Interviewer: How does a nanobody grip a helical surface where greasy side chains sit among charges of both signs? The target is a PRD domain-containing protein from Lactobacillaceae.

Target sequence: MVGKLPINSKYRSAIKKLTSIVTYQLAIDIDRESLDYNRFVTHLKFFWQYMMYNNEKQSIGDLSNDMLAIIKGKKVAAYECALKIKTFIHQTYNYDLSNEDLLYMTIHIARITENTGRQHDEV

Starting nanobody: EVQLVESGGGVVQPGGSLRLSCVASRIDFSSNWIAWYRQTPGNQRDWLATIDEGDDPIYADSVKGRFTVSRDNAKNTVYLQMNSLRPEDTALYYCRDFYFRYWGQGTLVTVSS

Predicted structure:
């Protein structure tokens, strides 16, 4: 029986680096106790596992090109941050994020950053 | 295991209306981005509409003005109201969750005389 894969230093380092790209690119303080942060980290964990164990699968991700076209105009900063992550992952792991991966990444980044002004503006 | 279940499909005449429902087990939809897609045989699924956590919708051009996506948090349900239906709207309709990457099983809509 195949057991659970252990979290290793490469995995923890990757999650830390991806989170740092978001914080530096968008110049934000992330509330690490927030639901949106926890969902973002959960997405990164799923993505890491997918990248490590499903590299042979071809693009799943052209189903949402029309949606992505609208979202990247509405969530410009989040989309540009997702593109930085795409470049980092290509350079570090020789893996090309699909348009579905970009969409999903953009959605999660937008959730984290979308509330930064609202959560901290009116103190 | 999370399951998304679509319902409300059926047979309707051109110009008619249907309301589809998407219900999730074991997760709270209230903060999730949920989208509707449809599929005809031999083709990819086509995106139709998405609702965000704040109930702001976006629509594909092909359905804008005829379809409305909405959410009822008390019932943990997302709806697709389809008006002015046409024969080309005949398809299997799916909902999709973007946080856990789940799809429903689909509900069939047939628009014919």
């Amino acid at each position: 029986m195949v057991g659970k894969l252990p979290i290793n230093s490469k995995y923890r380092s990757a999650i830390k680096k991806l989170t740092s790209i978001v914080t530096y690119q968008l110049a934000i303080d992330i509330d690490r106790e927030s639901l949106d942060y926890n969902r973002f980290v959960t997405h990164l964990k799923f993505f890491w596992q997918y990248m490590m164990y499903n590299n042979e699968k071809q693009s799943i991700g052209d189903l949402s090109n029309d949606m992505l076209a609208i979202i990247k105009g509405k969530k410009v900063a989040a989309y540009e941050c997702a593109l930085k992550i795409k470049t980092f992952i290509h350079q570090t792991y020789n893996y090309d994020l699909s348009n579905e991966d970009l969409l999903y990444m953009t959605i999660h980044i937008a959730r984290i950053t979308e509330n930064t002004g609202r959560q901290h503006d009116e103190v | 295991e999370v399951q998304l279940v679509e319902s409300g499909g059926g047979v309707v005449q051109p110009g008619g209306s249907l309301r589809l429902s998407c219900v999730a087990s074991r997760i709270d939809f209230s903060s999730n981005w949920i989208a509707w897609y449809r599929q005809t045989p031999g083709n990819q699924r086509d995106w139709l509409a998405t609702i965000d956590e704040g109930d702001d919708p976006i629509y594909a051009d092909s359905v804008k003005g005829r379809f409305t996506v909405s959410r009822d948090n008390a019932k943990n349900t997302v709806y697709l109201q389809m008006n002015s239906l046409r024969p080309e709207d005949t398809a299997l309709y799916y909902c999709r969750d973007f946080y856990f990457r789940y799809w429903g099983q689909g509900t069939l809509v047939t628009v014919s005389s």

Designer: It has to cover the target's Met67, Ile70, Ile71 and Ile107 while accommodating Arg39, Lys74, Lys75, Glu100 and Arg111. All structures and binding changes here are computed, not measured. Numbering runs sequentially along each chain, without an antibody scheme, and substitutions are always in the binder.

Interviewer: Take phenylalanine 98 to methionine, tyrosine 99 to glutamate and arginine 101 to tyrosine, all in CDR3. Is that expected to enhance or reduce affinity?

Designer: It is expected to enhance it, and this mutant becomes the parent sequence. Glu99 keeps the tyrosine's packing and adds salt bridges to the target's Arg39 and Arg111, plausibly outweighing the bridge lost from position 101 to the target's Asp101. Met98 makes fewer contacts than phenylalanine. No substitution can claim sole credit.

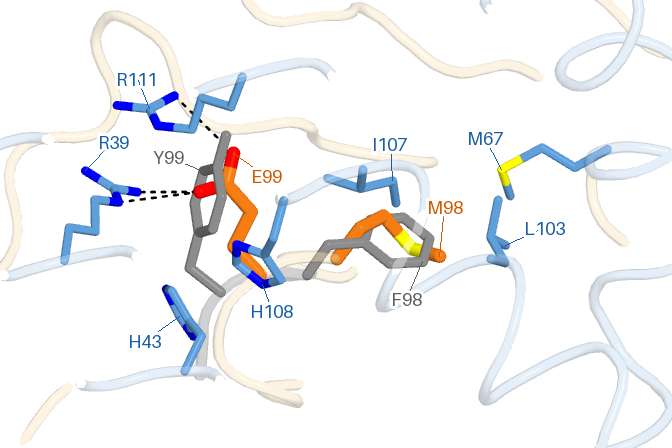
Tyrosine 99 to glutamate and phenylalanine 98 to methionine near Arg39, Met67 and Arg111, with old side chains gray, new ones orange and target residues blue. Dashes in these pictures mark polar contacts in a single prediction; the description keeps to bonds found in a majority of the models.

Interviewer: Do aspartate 52 to serine in CDR2 and arginine 96 to lysine in CDR3 reduce affinity?

Designer: Yes, the prediction is weaker binding. Salt bridges to the target's Lys75 and Glu100 both disappear. Lys96 stays positive but meets the target's Tyr104 instead, so charge alone seems insufficient.

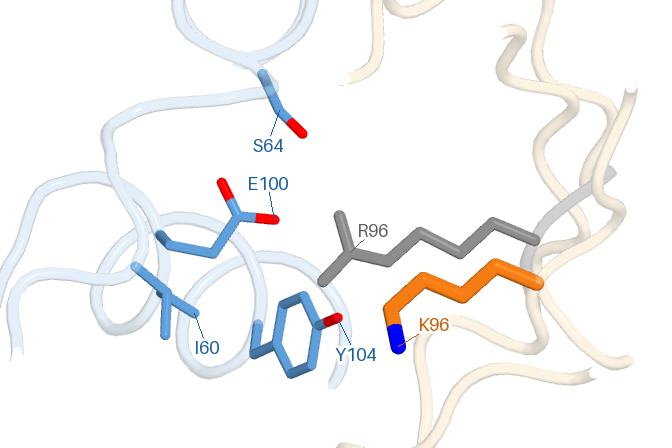
Arginine 96 to lysine beside the target's Glu100 and Tyr104.

Interviewer: True or false: threonine 50 to valine, glutamate 99 to isoleucine and phenylalanine 100 to tryptophan loosen binding.

Designer: True, as modelled. Val50 still touches the target's Met67 and Trp100 lies against its His43 and Phe46, but Ile99 cannot pair with the two arginines, a likely cost.

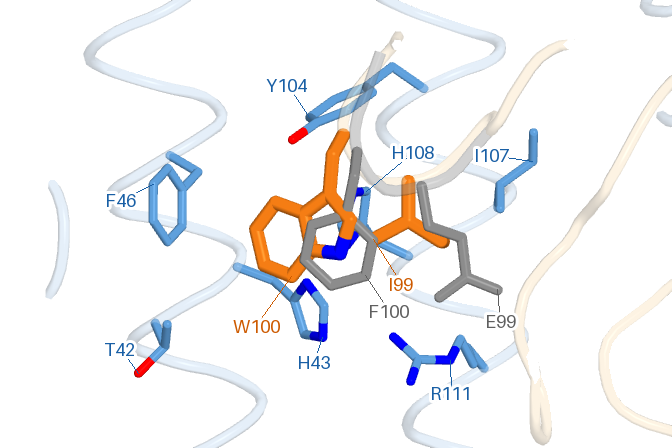
Glutamate 99 to isoleucine and phenylalanine 100 to tryptophan near the target's His43, Phe46 and Arg111.

Interviewer: Would tyrosine 59 to isoleucine, glutamate 99 to tyrosine and phenylalanine 100 to histidine mature affinity?

Designer: No, predicted affinity erodes sharply. No reliable binding arrangement emerges, so contacts cannot explain it, although the acid at 99 is again gone.

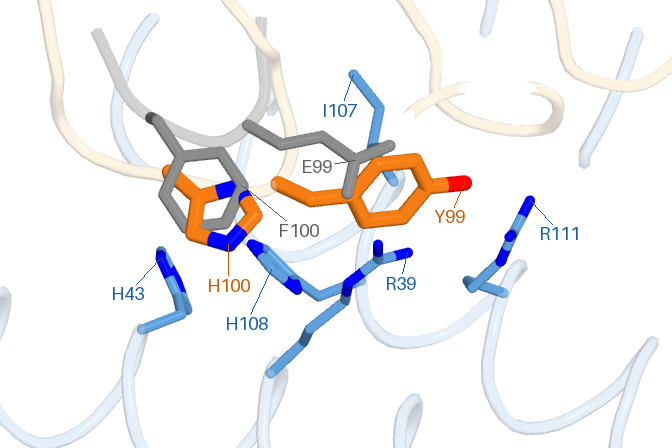
Glutamate 99 to tyrosine and phenylalanine 100 to histidine, with the target's Arg39, His43 and Arg111.

Interviewer: In CDR1, do serine 31 to asparagine, asparagine 32 to arginine and tryptophan 33 to tyrosine damage the interface?

Designer: Yes, predicted binding suffers badly. Arg32 replaces a hydrogen bond to the target's Arg39 with a potentially repulsive charge. Tyr33 loses the target's Ile71 and Lys75, and CDR2's bridges to that lysine vanish.

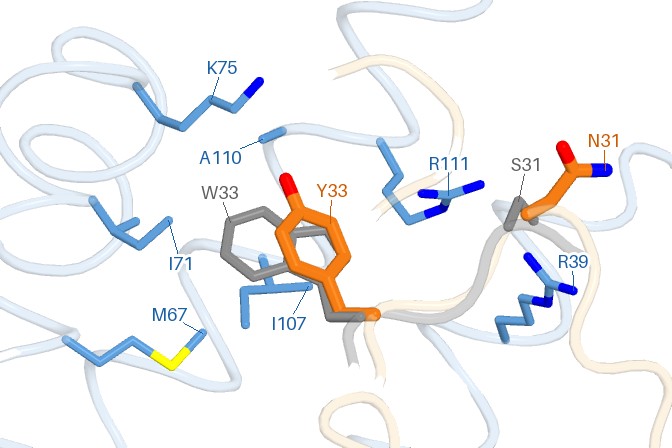
Tryptophan 33 to tyrosine and serine 31 to asparagine near the target's Arg39, Ile71 and Ile107.

Interviewer: Are isoleucine 58 to aspartate, methionine 98 to asparagine and tyrosine 101 to valine enhancing or reducing?

Designer: They are expected to be strongly reducing, and the complex cannot be modelled with confidence. In the parent sequence, Ile58 covers the target's Ile70 and Ile71, and Met98 its Met67 and Ile107. Polar replacements probably suit those greasy surfaces poorly.

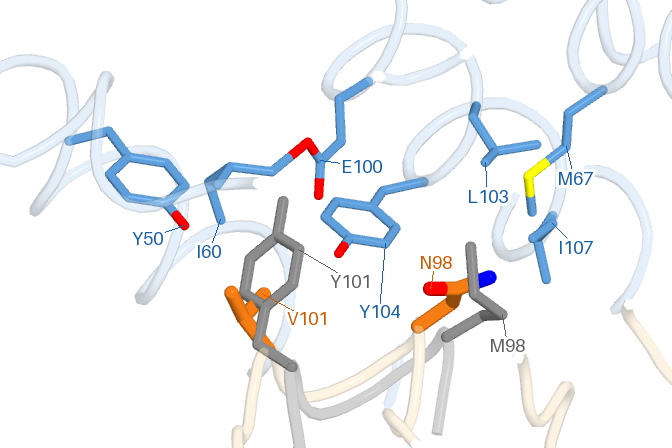
Methionine 98 to asparagine and tyrosine 101 to valine, with the target's Met67, Tyr104 and Ile107.

Interviewer: Do glutamate 53 to isoleucine and proline 57 to asparagine lower affinity?

Designer: No, predicted affinity is about unchanged, so the parent sequence stays. Glu53 bridges to the target's Lys75 but also sits near its Glu114, so losing attraction and repulsion together may cancel out. Pro57 has little contact to lose.

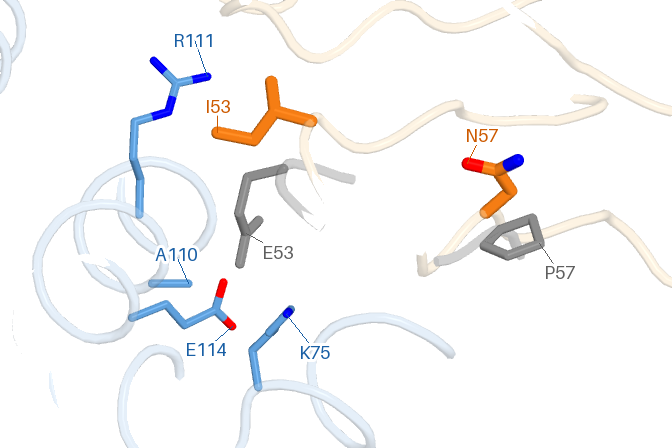
Glutamate 53 to isoleucine and proline 57 to asparagine near the target's Lys75 and Glu114.

Interviewer: True or false: with aspartate 52 to glutamate and glutamate 53 to serine, the mutant binds less tightly.

Designer: False; it is predicted to bind more tightly and becomes the parent sequence. Asp52 pairs only with the target's Lys75, whereas the longer Glu52 also reaches Lys74, despite lying near Glu114. Ser53 merely grazes the target's Arg111. The extra reach may explain the gain, though neither substitution appears alone.

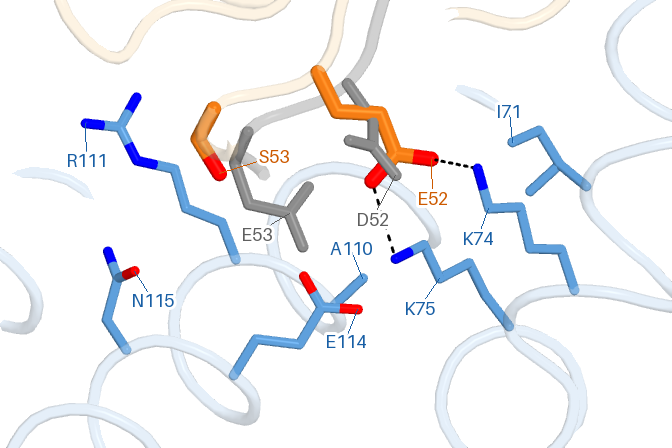
Aspartate 52 to glutamate and glutamate 53 to serine near the target's Lys74, Lys75 and Glu114.

Interviewer: Would glutamate 52 to tyrosine with tyrosine 101 to methionine count as affinity maturation?

Designer: No, computed affinity falls steeply. Tyr52 gives up both lysine bridges, and the binder's Asp56 loses its own, though Asp55 picks one up. Met101 keeps the target's Tyr104 but loses its Tyr50.

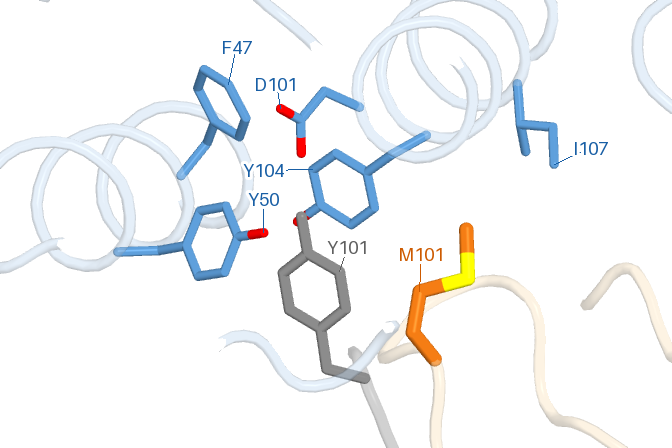
Tyrosine 101 to methionine beside the target's Tyr50 and Tyr104.

Interviewer: Can you tell me whether tryptophan 33 to tyrosine and arginine 96 to leucine harm the interface?

Designer: Yes, modelled binding suffers greatly. Tyr33 keeps the target's Ile107 and hydrogen-bonds to Glu114, but leaves Met67, Ile71 and Lys75. Leu96 cannot bridge to the target's Glu100, and several framework contacts slip.

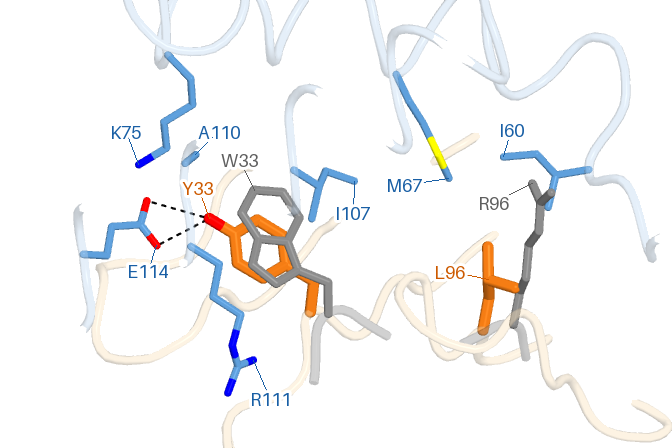
Tryptophan 33 to tyrosine and arginine 96 to leucine near the target's Ile60, Met67 and Ile107.

Interviewer: Which way do serine 31 to aspartate, asparagine 32 to tyrosine and glutamate 99 to aspartate move affinity?

Designer: Neither way appreciably, by prediction. The shorter Asp99 still pairs with the target's Arg111, while Asp31 takes over Arg39. Both arginines keep acidic partners, which may preserve binding despite lost bridges to the target's Lys74.

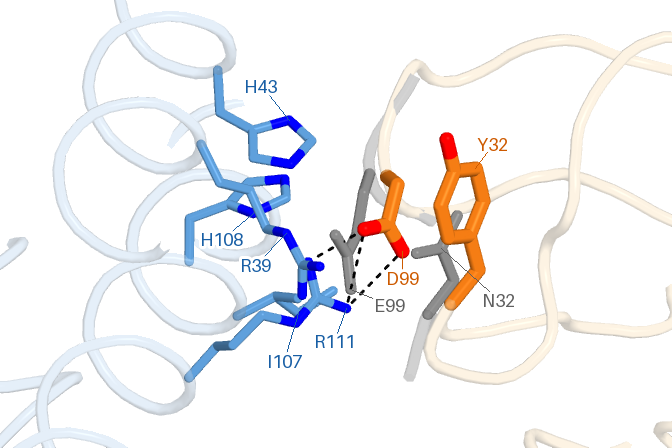
Glutamate 99 to aspartate and asparagine 32 to tyrosine near the target's Arg39 and Arg111.

Interviewer: Do asparagine 32 to tyrosine, glutamate 99 to aspartate and tyrosine 101 to leucine reduce affinity?

Designer: No, they leave predicted affinity much as it is. The target's Arg39 now loses its salt bridge and hydrogen bond, so both look dispensable here. Asp99 holds the target's Arg111, and Leu101 rests on its Phe46 and Tyr104.

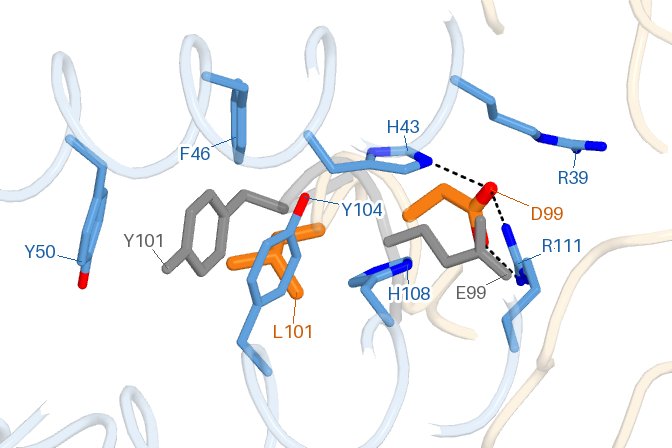
Glutamate 99 to aspartate and tyrosine 101 to leucine near the target's Phe46, Tyr104 and Arg111.

Interviewer: True or false: serine 31 to aspartate with tyrosine 101 to leucine weakens binding.

Designer: False; computed binding is roughly equal. Asp31 adds a bridge to the target's Arg39 without evident benefit. Leu101 again trades the target's Tyr50 for Phe46, suggesting that a ring is optional here.

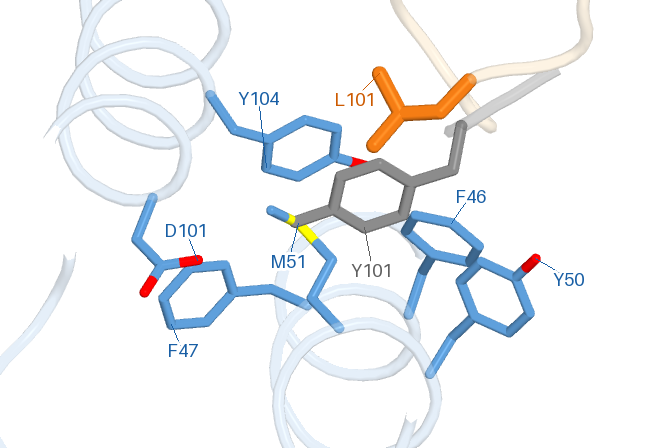
Tyrosine 101 to leucine among the target's Phe46, Tyr50 and Tyr104.

Interviewer: Are serine 31 to isoleucine, threonine 50 to arginine and tyrosine 101 to asparagine affinity-maturing?

Designer: No, predicted affinity drops heavily, with no dependable pose. Perhaps arginine fits badly against the target's Met67, or asparagine against its aromatic rings, but there are no contacts to check.

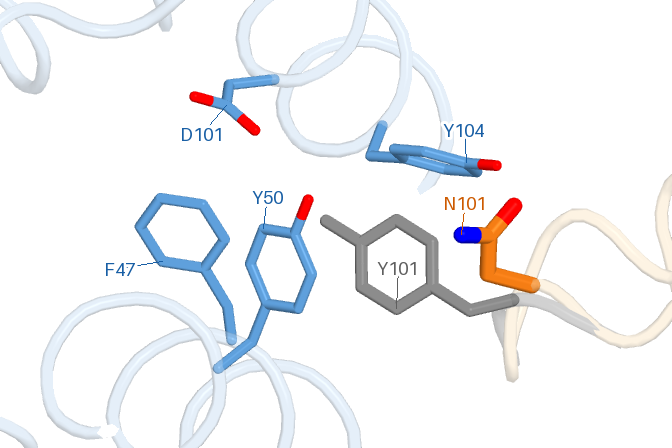
Tyrosine 101 to asparagine, laid onto the parent sequence's pose, near the target's Tyr50 and Tyr104.

Interviewer: Do tryptophan 33 to leucine, threonine 50 to tyrosine and proline 57 to glutamine damage the interface?

Designer: No, binding is expected to hold. Leu33 abandons the tryptophan's contacts for the target's Arg111, but the binder's new Tyr50 covers Met67 and Ile71, possibly compensating. Gln57 makes no lasting contact.

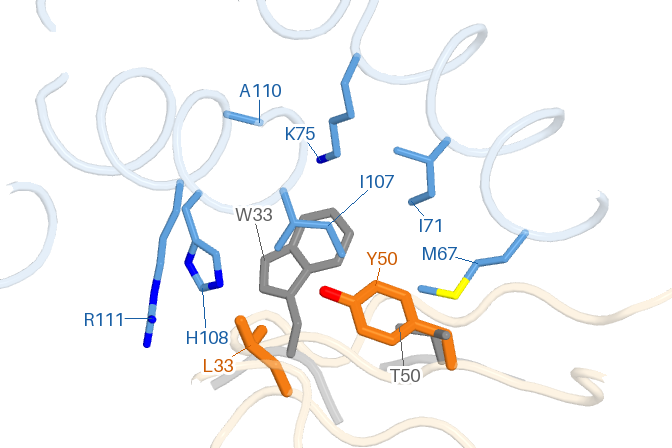
Tryptophan 33 to leucine and threonine 50 to tyrosine near the target's Met67, Ile71 and Arg111.

Interviewer: Are arginine 96 to lysine and phenylalanine 100 to threonine expected to enhance or reduce affinity?

Designer: They are expected to reduce it. Lys96 again misses the target's Glu100, and the small Thr100 no longer covers its His43 and Phe46. Either loss could be responsible.

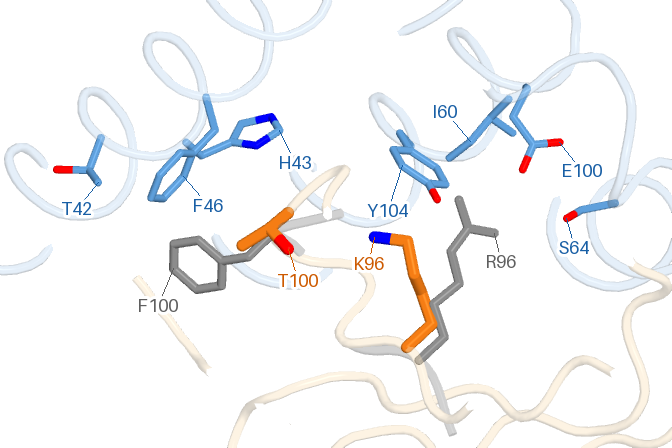
Phenylalanine 100 to threonine and arginine 96 to lysine near the target's His43, Phe46 and Glu100.

Interviewer: Which design comes out best?

Designer: The one carrying Glu52, Ser53, Met98, Glu99 and Tyr101. Its interface is confidently modelled, and it is predicted to bind better than the starting nanobody.

Final sequence: EVQLVESGGGVVQPGGSLRLSCVASRIDFSSNWIAWYRQTPGNQRDWLATIESGDDPIYADSVKGRFTVSRDNAKNTVYLQMNSLRPEDTALYYCRDMEFYYWGQGTLVTVSS

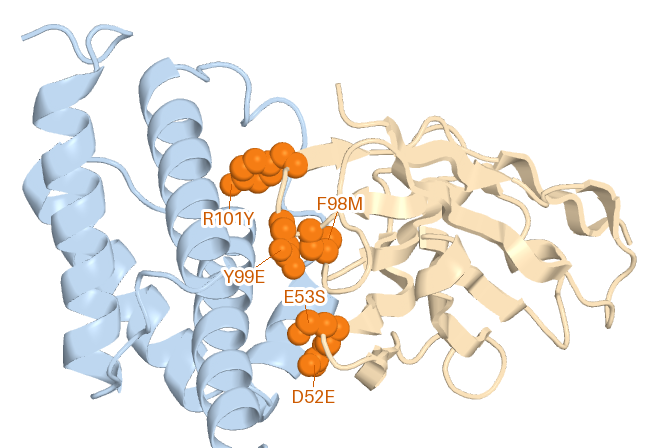
The final complex, with the target pale blue, the binder pale orange and side chains that differ from the start as orange spheres.

Interviewer: So what does this target want from a binder?

Designer: The predictions favor a hydrophobic center edged with matched charges. The binder's Trp33, Trp47, Ile58 and Met98 cover the patch around the target's Met67, Ile70, Ile71 and Ile107. Phenylalanine at 100 and tyrosine or leucine at 101 suit the neighboring aromatic rings. At the edges, they favor glutamate at 52 for the target's Lys74 and Lys75, an acid at 99 for its Arg111, and arginine at 96 for its Glu100.

Positions 53 and 57 look tolerant. The predictions argue against removing those charge pairs, putting polar side chains on the greasy patch, placing positive charge beside the target's Arg39, or shrinking Trp33 without replacing its packing. Because every mutant combines substitutions, these preferences remain inferences.